How does a small protein grip a surface where charged side chains, which favor water, sit beside leucine and tyrosine, which favor burial? That is the problem at this site on our target, a choloylglycine hydrolase/NAAA C-terminal domain-containing protein from Enterobacteriaceae.

Here is the target: MCTGFMYNNKPAYITKAESRVDSYLSNSYGPGKCGISPAEQGHWDMECQRHSGKLVLKYAVYPADKAPYAVATDYYLVAVNDEAKKSATMGLMRYLKIDTGVQKG

And here is our starting minibinder, 68 residues long: LPNVEVLEDGDELLVSVEFYGVKSYNEALRLVRETRRELERKYGRPKSFSHFYKDDYVIIFLIVRKPQ

Computed backbone of the complex, before any changes:
Amino acid sequence: MCTGFMYNNKPAYITKAESRVDSYLSNSYGPGKCGISPAEQGHWDMECQRHSGKLVLKYAVYPADKAPYAVATDYYLVAVNDEAKKSATMGLMRYLKIDTGVQKG
Amino acid sequence: LPNVEVLEDGDELLVSVEFYGVKSYNEALRLVRETRRELERKYGRPKSFSHFYKDDYVIIFLIVRKPQ
């Protein structure tokens, strides 16, 4: 199966985000896989699987200059599903300052 | 050191260093040992040290307390 053409112009920050989320997430959740793909709105989607695929964590990845707050990385992460939102404070993931969209109240 | 990130949370810093194209387990071990030595020289005694090695990728993590 050829999967390559959508990734031909993958920005460097996407590659970094993928490796960092995969390694940081593994610290708390154990090993698994992360995959990335371009999204309809021009950002990139990242889907990470843990617990033999029973746990799926979804993130949207943007360049840092699109973040609504200052980030120390060259990428900005938004947690898309509930599992990803929960991951944002787990172990090393808390250092990534993932946007969960959660409002108090 | 290539691809260094320094991130913070509260009174702690997470310093990470990553390497791509790592060709063997022995090279990964050497990179981890050498990187730990350099990071401890620069940032002091860590609260924790760990690494992650998968395929041809290694990342090293060091957590230190911020200076007061």

The binder lays four strands against a mostly helical site, which includes the target's charged Arg20, Asp22 and Arg94 and its more hydrophobic Tyr24, Leu92 and Tyr95. Each variant is made from the best design so far, our working design. All structures and binding effects here are computed, and would need confirming by experiment.

## Variant 1: Position 16

Ser16→Thr leaves the binder's predicted hold tighter than at the start. Serine only grazes the target's Arg20 and Tyr24, whereas threonine hydrogen-bonds to Arg20. Its branched side chain suits a strand and may steady the hydroxyl. Meanwhile, binder Glu5 gains a salt bridge to target Lys16 and escapes the like charge of Asp74, although binder Leu7 loses its packing against target Ala72 and Thr73. We keep the threonine.

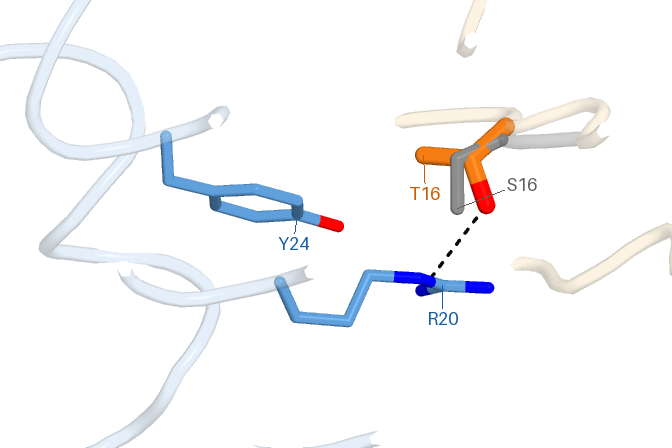
Ser16→Thr, with the old side chain gray, the new one orange, and target Arg20 and Tyr24 blue. In every panel, a dashed line is a polar contact in that particular model; a bond that most other predictions lack is treated as absent in the text.

## Variant 2: Positions 9, 56 and 61

Relative to the working design, Asp9→Tyr + Asp56→Gly + Phe61→Met weakens the modelled association. Tyrosine still rests against target Arg94 and Tyr95, but gives up aspartate's salt bridges to Arg94 and Lys97. Methionine keeps target Tyr24 and Leu92 but loses Ser23, and binder position 56 makes no lasting contact. We cannot single out a cause, and we keep none of the three.

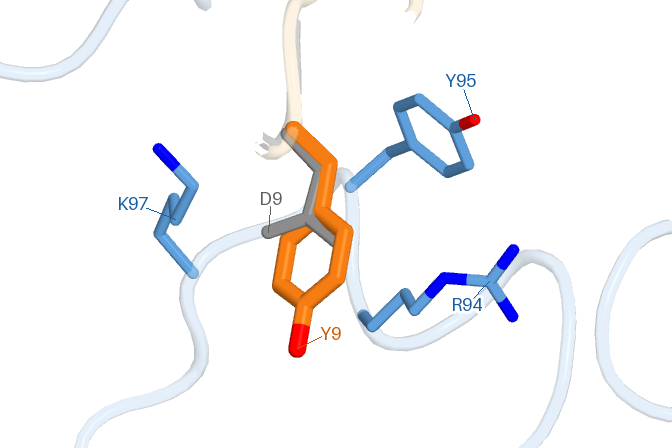
Asp9→Tyr beside target Arg94, Tyr95 and Lys97.

## Variant 3: Positions 3, 9 and 48

Asn3→Ala + Asp9→Tyr + Ser48→Gly is predicted to bind far worse than the working design. Position 9 again loses its salt bridges, alanine drops a faint contact with target Arg20, and binder Glu5 loses its bridge to target Lys16. Position 48 has no regular partner on the target, but glycine could loosen its strand. We set this variant aside.

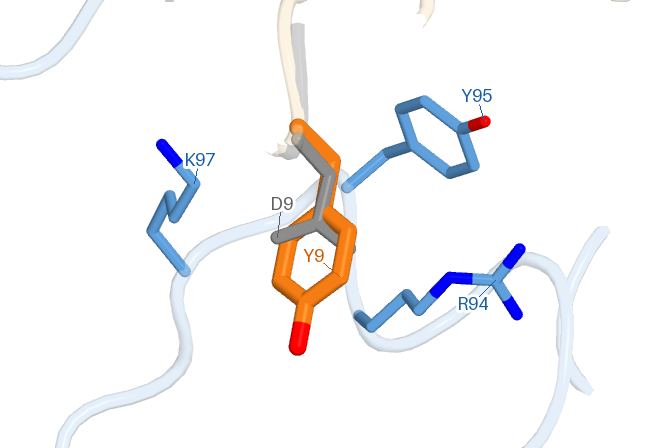
Asp9→Tyr with target Arg94, Tyr95 and Lys97 around it.

## Variant 4: Positions 13, 50 and 63

For Leu13→Met + Ser50→Tyr + Ile63→Phe, the computed verdict is a large loss. Yet contacts grow: tyrosine settles against target Asn27 and Leu92, and phenylalanine reaches Leu92 as well as Tyr95. Position 13 stays peripheral, while binder Glu18 loses its packing against target Arg20. Perhaps two new rings crowd the same patch. The working design stands.

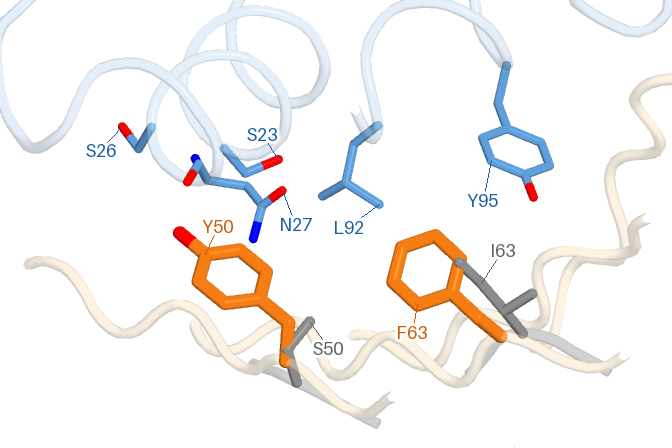
Ile63→Phe and Ser50→Tyr among target Ser23, Ser26, Asn27, Leu92 and Tyr95.

## Variant 5: Positions 53, 57 and 61

The Tyr53→Gln + Tyr57→Arg + Phe61→Met form is expected to perform better than the working design. Locally, we see little reason: position 53 stays off the interface, arginine only brushes target Ser19 where tyrosine rested against it, and methionine again loses target Ser23.

The gains appear elsewhere. Binder Asn3 hydrogen-bonds to target Arg20, and binder Thr16 now leans on that arginine and hydrogen-bonds to target Tyr24. These may outweigh the losses, which include a salt bridge to target Lys16 and a hydrogen bond to Lys97. All three mutations go forward.

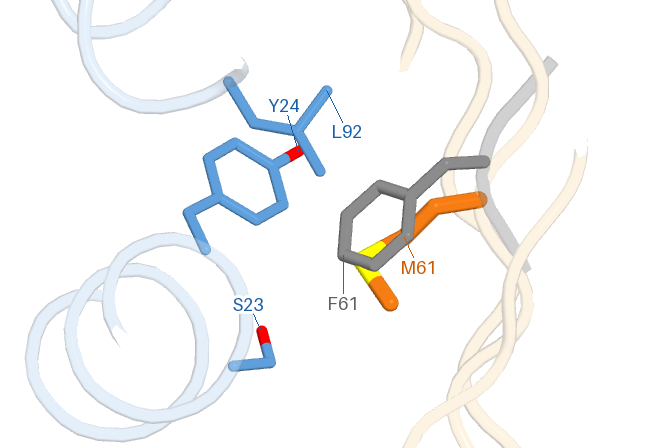
Phe61→Met beside target Ser23, Tyr24 and Leu92.

## Variant 6: Positions 3, 7 and 50

With Asn3→Lys + Leu7→Glu + Ser50→Gly, predicted engagement fades sharply. The binder cannot be placed reliably, so we have only the old contacts to reason from. In the working design, Leu7 lies against target Thr73 and Tyr95, while binder Asn3 and Ser50 hydrogen-bond to target Arg20 and Asn27, respectively. Burying a charge in leucine's place could be costly, as could losing those bonds. We keep nothing.

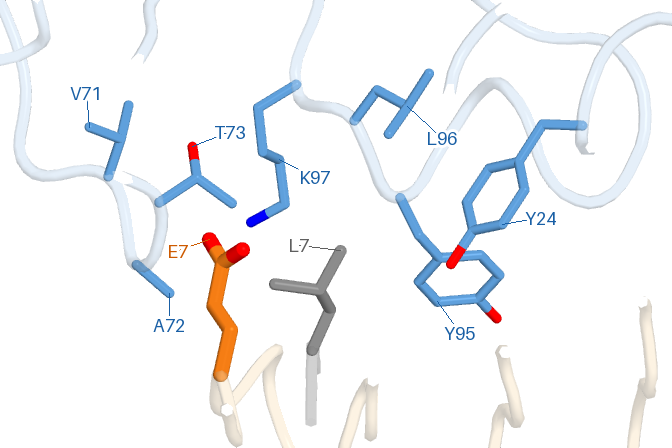
Leu7→Glu near target Tyr24, Ala72, Thr73, Tyr95 and their neighbors.

## Variant 7: Positions 3, 7 and 61

Asn3→Arg + Leu7→Asp + Met61→Leu leaves the modelled hold far looser. No trustworthy arrangement of the complex emerges. An acid again replaces the binder's hydrophobic Leu7, the new arginine might repel target Arg20, and branched leucine may fit target Tyr24 and Leu92 less well than flexible methionine. Any of these could contribute, and we stay with the working design.

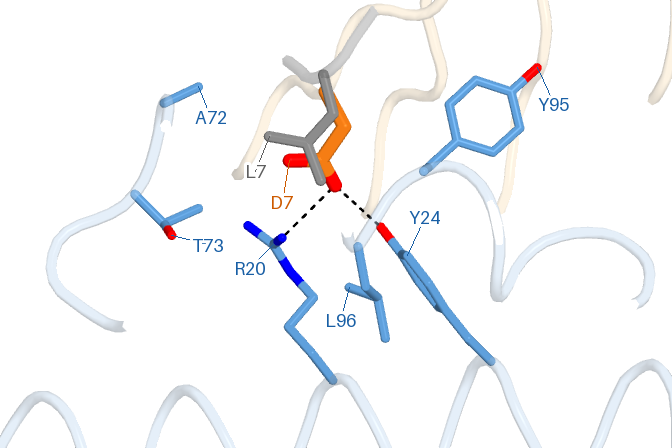
Leu7→Asp among target Arg20, Tyr24, Ala72, Thr73, Tyr95 and Leu96.

## Variant 8: Positions 3, 9, 45 and 56

Relative to the working design, Asn3→Ala + Asp9→Tyr + Arg45→Asn + Asp56→Gly strengthens the predicted association. The contacts do not explain this. Alanine gives up the hydrogen bond to target Arg20, and tyrosine stays against target Arg94 and Tyr95 without the salt bridges. Binder loop positions 45 and 56 remain off the interface.

Three of these mutations appear in earlier losing variants, so their effect may depend on the surrounding sequence, or other changes may mask it. We carry all four forward.

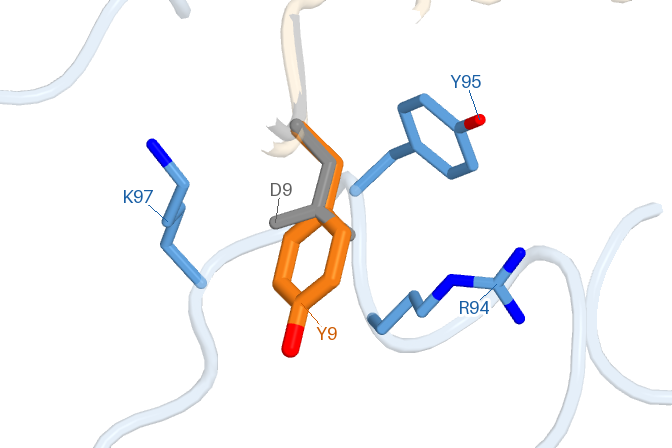
Asp9→Tyr facing target Arg94, Tyr95 and Lys97.

## Variant 9: Positions 7, 18, 52 and 57

Leu7→Trp + Glu18→Tyr + Phe52→Thr + Arg57→Leu is expected to bind far worse. The whole binder shifts. Tryptophan leaves target Tyr95 for Arg20 and Ala72, and threonine gives up phenylalanine's cover over target Asp22, Ser23 and Ser26. Target Arg20 loses its salt bridges to binder Glu5 and Glu18, and target Asp22 loses the one it makes with Arg57 in the working design. Binder Leu14 also leaves target Tyr24 and Leu92. The new contacts apparently cannot compensate, so we discard the variant.

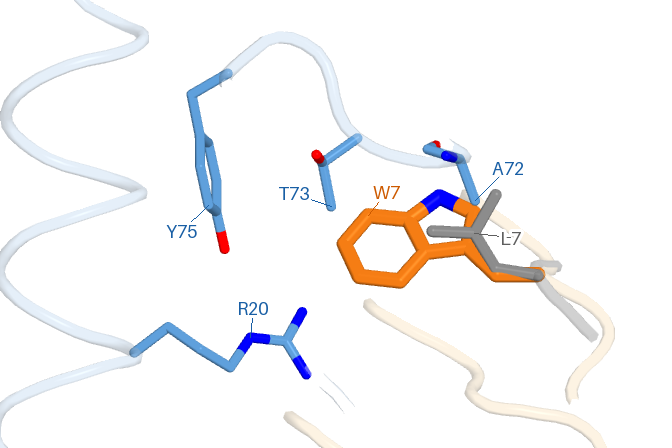
Leu7→Trp near target Arg20, Ala72, Thr73 and Tyr75, with the old binder overlaid on the new pose.

## Variant 10: Position 9

For Tyr9→Leu, the computed verdict is roughly neutral. Leucine lies against target Arg94 and Tyr95 just as tyrosine does, although binder Leu7 slips off target Thr73. This single mutation suggests that nonpolar bulk serves here without a ring or hydroxyl. With no clear gain, tyrosine stays.

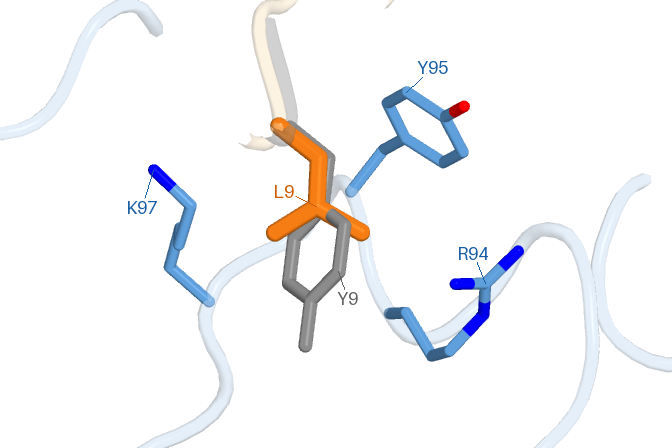
Tyr9→Leu beside target Arg94, Tyr95 and Lys97.

## Variant 11: Positions 5, 7 and 13

The Glu5→Asp + Leu7→Ile + Leu13→Glu form is predicted to perform far worse than the working design. The contacts offer no explanation: aspartate still pairs with target Arg20, isoleucine still meets target Thr73 and Tyr95, and position 13 still skims that tyrosine. Subtler geometry, or a new charge on the binder's second strand, might matter. None of these goes forward.

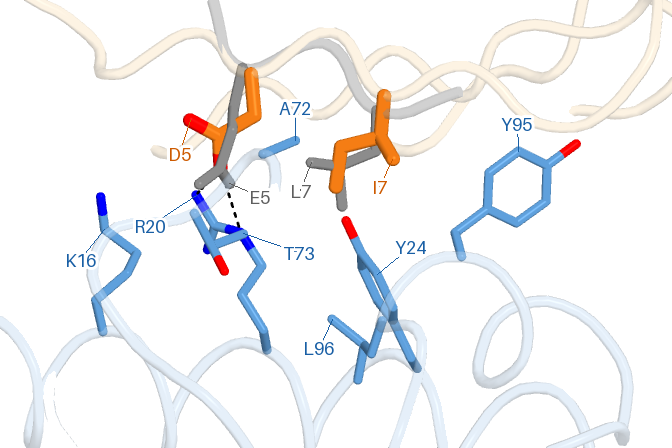
Leu7→Ile and Glu5→Asp near target Lys16, Arg20, Thr73, Tyr95 and their neighbors.

## Variant 12: Positions 7, 14, 61 and 63

With Leu7→Ala + Leu14→Val + Met61→Tyr + Ile63→Thr, modelled engagement falls away steeply, and the binder's placement becomes uncertain. Together, the original side chains cover target Tyr24, Leu92 and Tyr95. Shrinking three and putting a rigid ring at the fourth plausibly spoils that hydrophobic fit. We retain the working design.

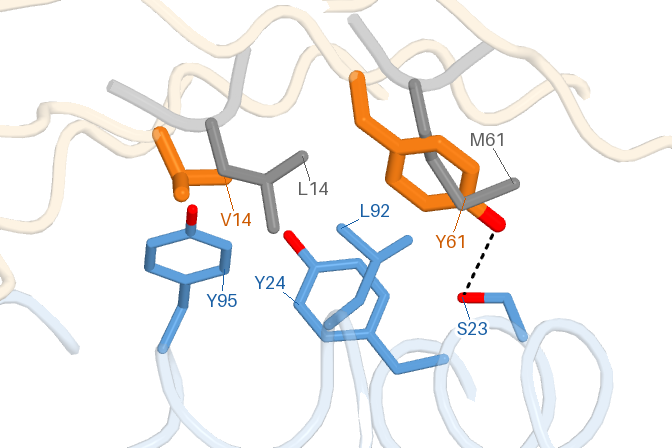
Met61→Tyr and Leu14→Val with target Ser23, Tyr24, Leu92 and Tyr95.

## Variant 13: Positions 8, 57 and 59

Glu8→Tyr + Arg57→Pro + Ile59→Trp leaves the predicted hold much looser, with no dependable model of the complex. Proline cannot supply arginine's hydrogen bond to target Ser19 or its salt bridge to Asp22, and it tends to disrupt strands. Binder positions 8 and 59 touch the target only lightly beforehand, but that need not mean there is room for large rings. We leave all three behind.

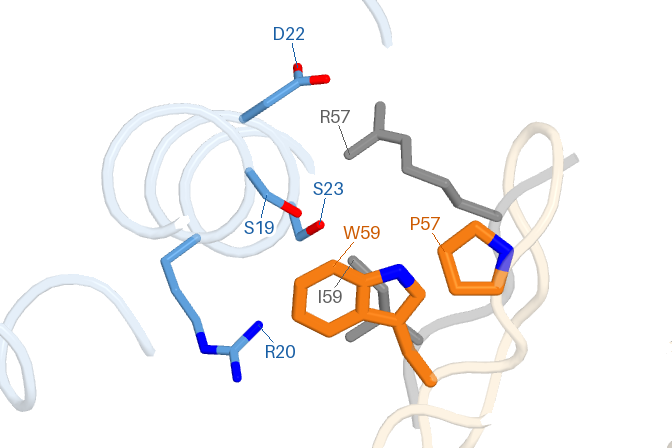
Ile59→Trp and Arg57→Pro with target Ser19, Arg20, Asp22 and Ser23.

## Variant 14: Positions 8, 9 and 14

Relative to the working design, Glu8→Leu + Tyr9→Gly + Leu14→Ile greatly weakens the computed association. Position 8 remains marginal, and isoleucine keeps leucine's partners, target Tyr24, Leu92 and Tyr95. Glycine, however, loses target Arg94 and scarcely reaches Tyr95. Lost packing and a floppier strand are plausible causes, though glycine is not tested alone. The working design is unchanged.

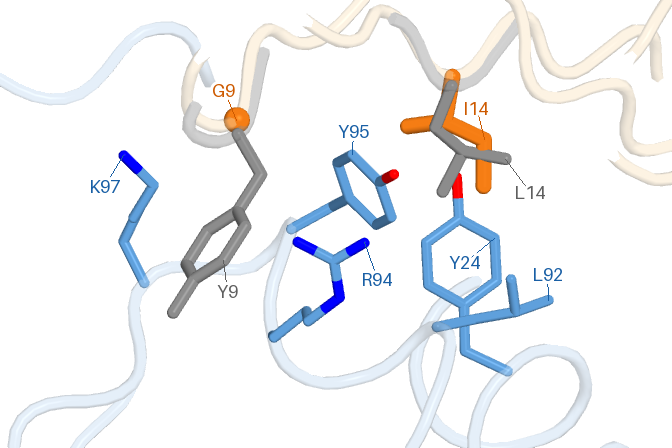
Leu14→Ile and Tyr9→Gly among target Tyr24, Leu92, Arg94, Tyr95 and Lys97.

## Variant 15: Positions 9, 16, 57 and 63

Tyr9→Glu + Thr16→Val + Arg57→Phe + Ile63→Val is predicted to bind far worse. Glutamate gains a salt bridge to target Lys97, but binder Val16 lacks the hydroxyl that bonds to target Tyr24. Phenylalanine rests on target Ser19 without arginine's polar links to Ser19 and Asp22, and the binder's shorter Val63 hardly reaches target Leu92 and Tyr95. The losses seem to outweigh the new charge pair, and we pass on this variant.

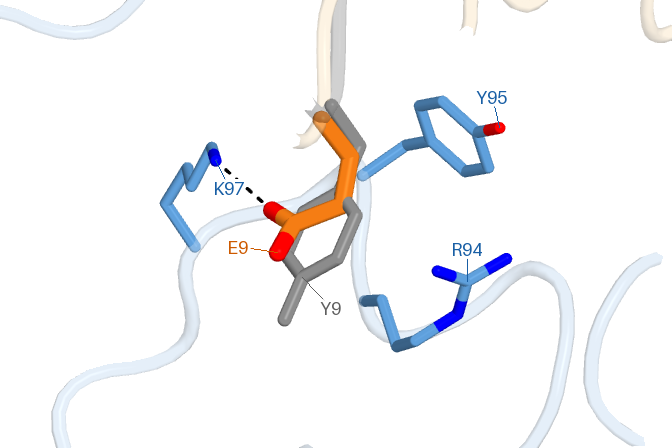
Tyr9→Glu beside target Arg94, Tyr95 and Lys97.

## Variant 16: Positions 5, 7, 8 and 50

For Glu5→Tyr + Leu7→Ser + Glu8→Gln + Ser50→His, the modelled verdict is a large loss. Tyrosine trades a salt bridge to target Arg20 for simple packing, and serine surrenders most of leucine's contact with target Thr73 and Tyr95. Binder Arg57 also loses its bridge to target Asp22, while position 8 stays peripheral. Histidine keeps the hydrogen bond to target Asn27 and adds packing there and at Leu92, apparently too little to compensate. We keep none of these.

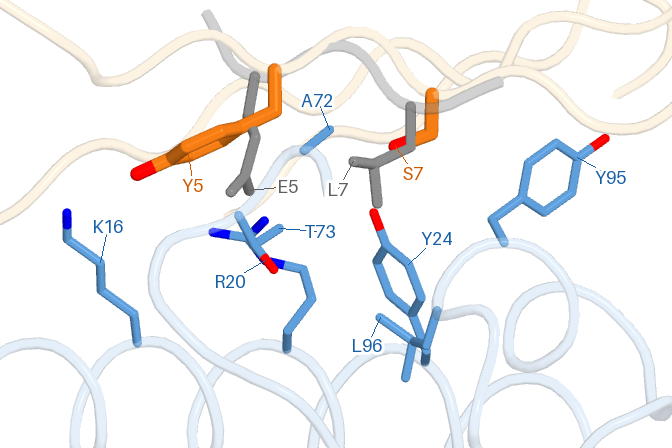
Leu7→Ser and Glu5→Tyr near target Lys16, Arg20, Thr73, Tyr95 and their neighbors.

## What this target wants

Our best design is variant 8, which also inherits the mutations of variants 1 and 5. Its interface is modelled with confidence, and it is predicted to bind far better than the start.

Here is its sequence: LPAVEVLEYGDELLVTVEFYGVKSYNEALRLVRETRRELERKYGNPKSFSHFQKDGRVIIMLIVRKPQ

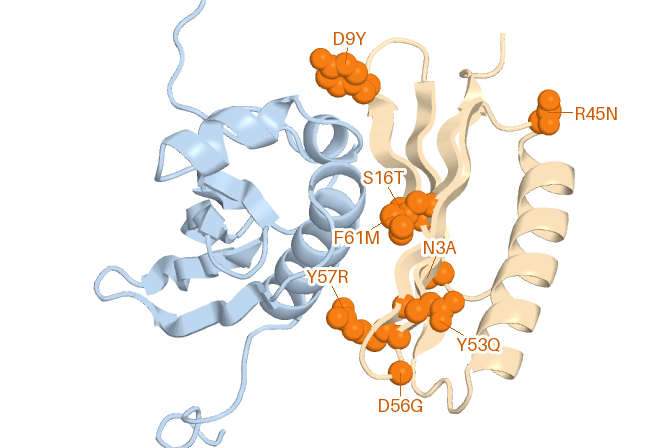
The final complex, with the target pale blue, the binder pale orange, and side chains that differ from the start as orange spheres.

The predictions favor medium-sized hydrophobic side chains, the binder's Leu7, Leu14, Met61 and Ile63, over the target's Tyr24, Leu92 and Tyr95. At binder position 9, tyrosine and leucine serve about equally against target Arg94 and Tyr95, while binder Phe52 covers the helix around target Ser23.

Around that packing, they favor matched polar partners. Binder Glu5 and Glu18 pair with target Arg20, binder Lys54 and Arg57 pair with target Asp22, and binder Ser50 hydrogen-bonds to target Asn27. Threonine at position 16, beside target Arg20 and Tyr24, is the one gain we can trace to a single mutation.

The cautions are less certain, because they come from combined mutations. The predictions lean against charged, tiny or very bulky residues at position 7, glycine or proline within strands, smaller side chains over the hydrophobic patch, and rings at positions 50, 59 or 63. Overall, they favor a binder that keeps the hydrophobic patch covered while leaving the target's Arg20 and Asp22 paired with opposite charges.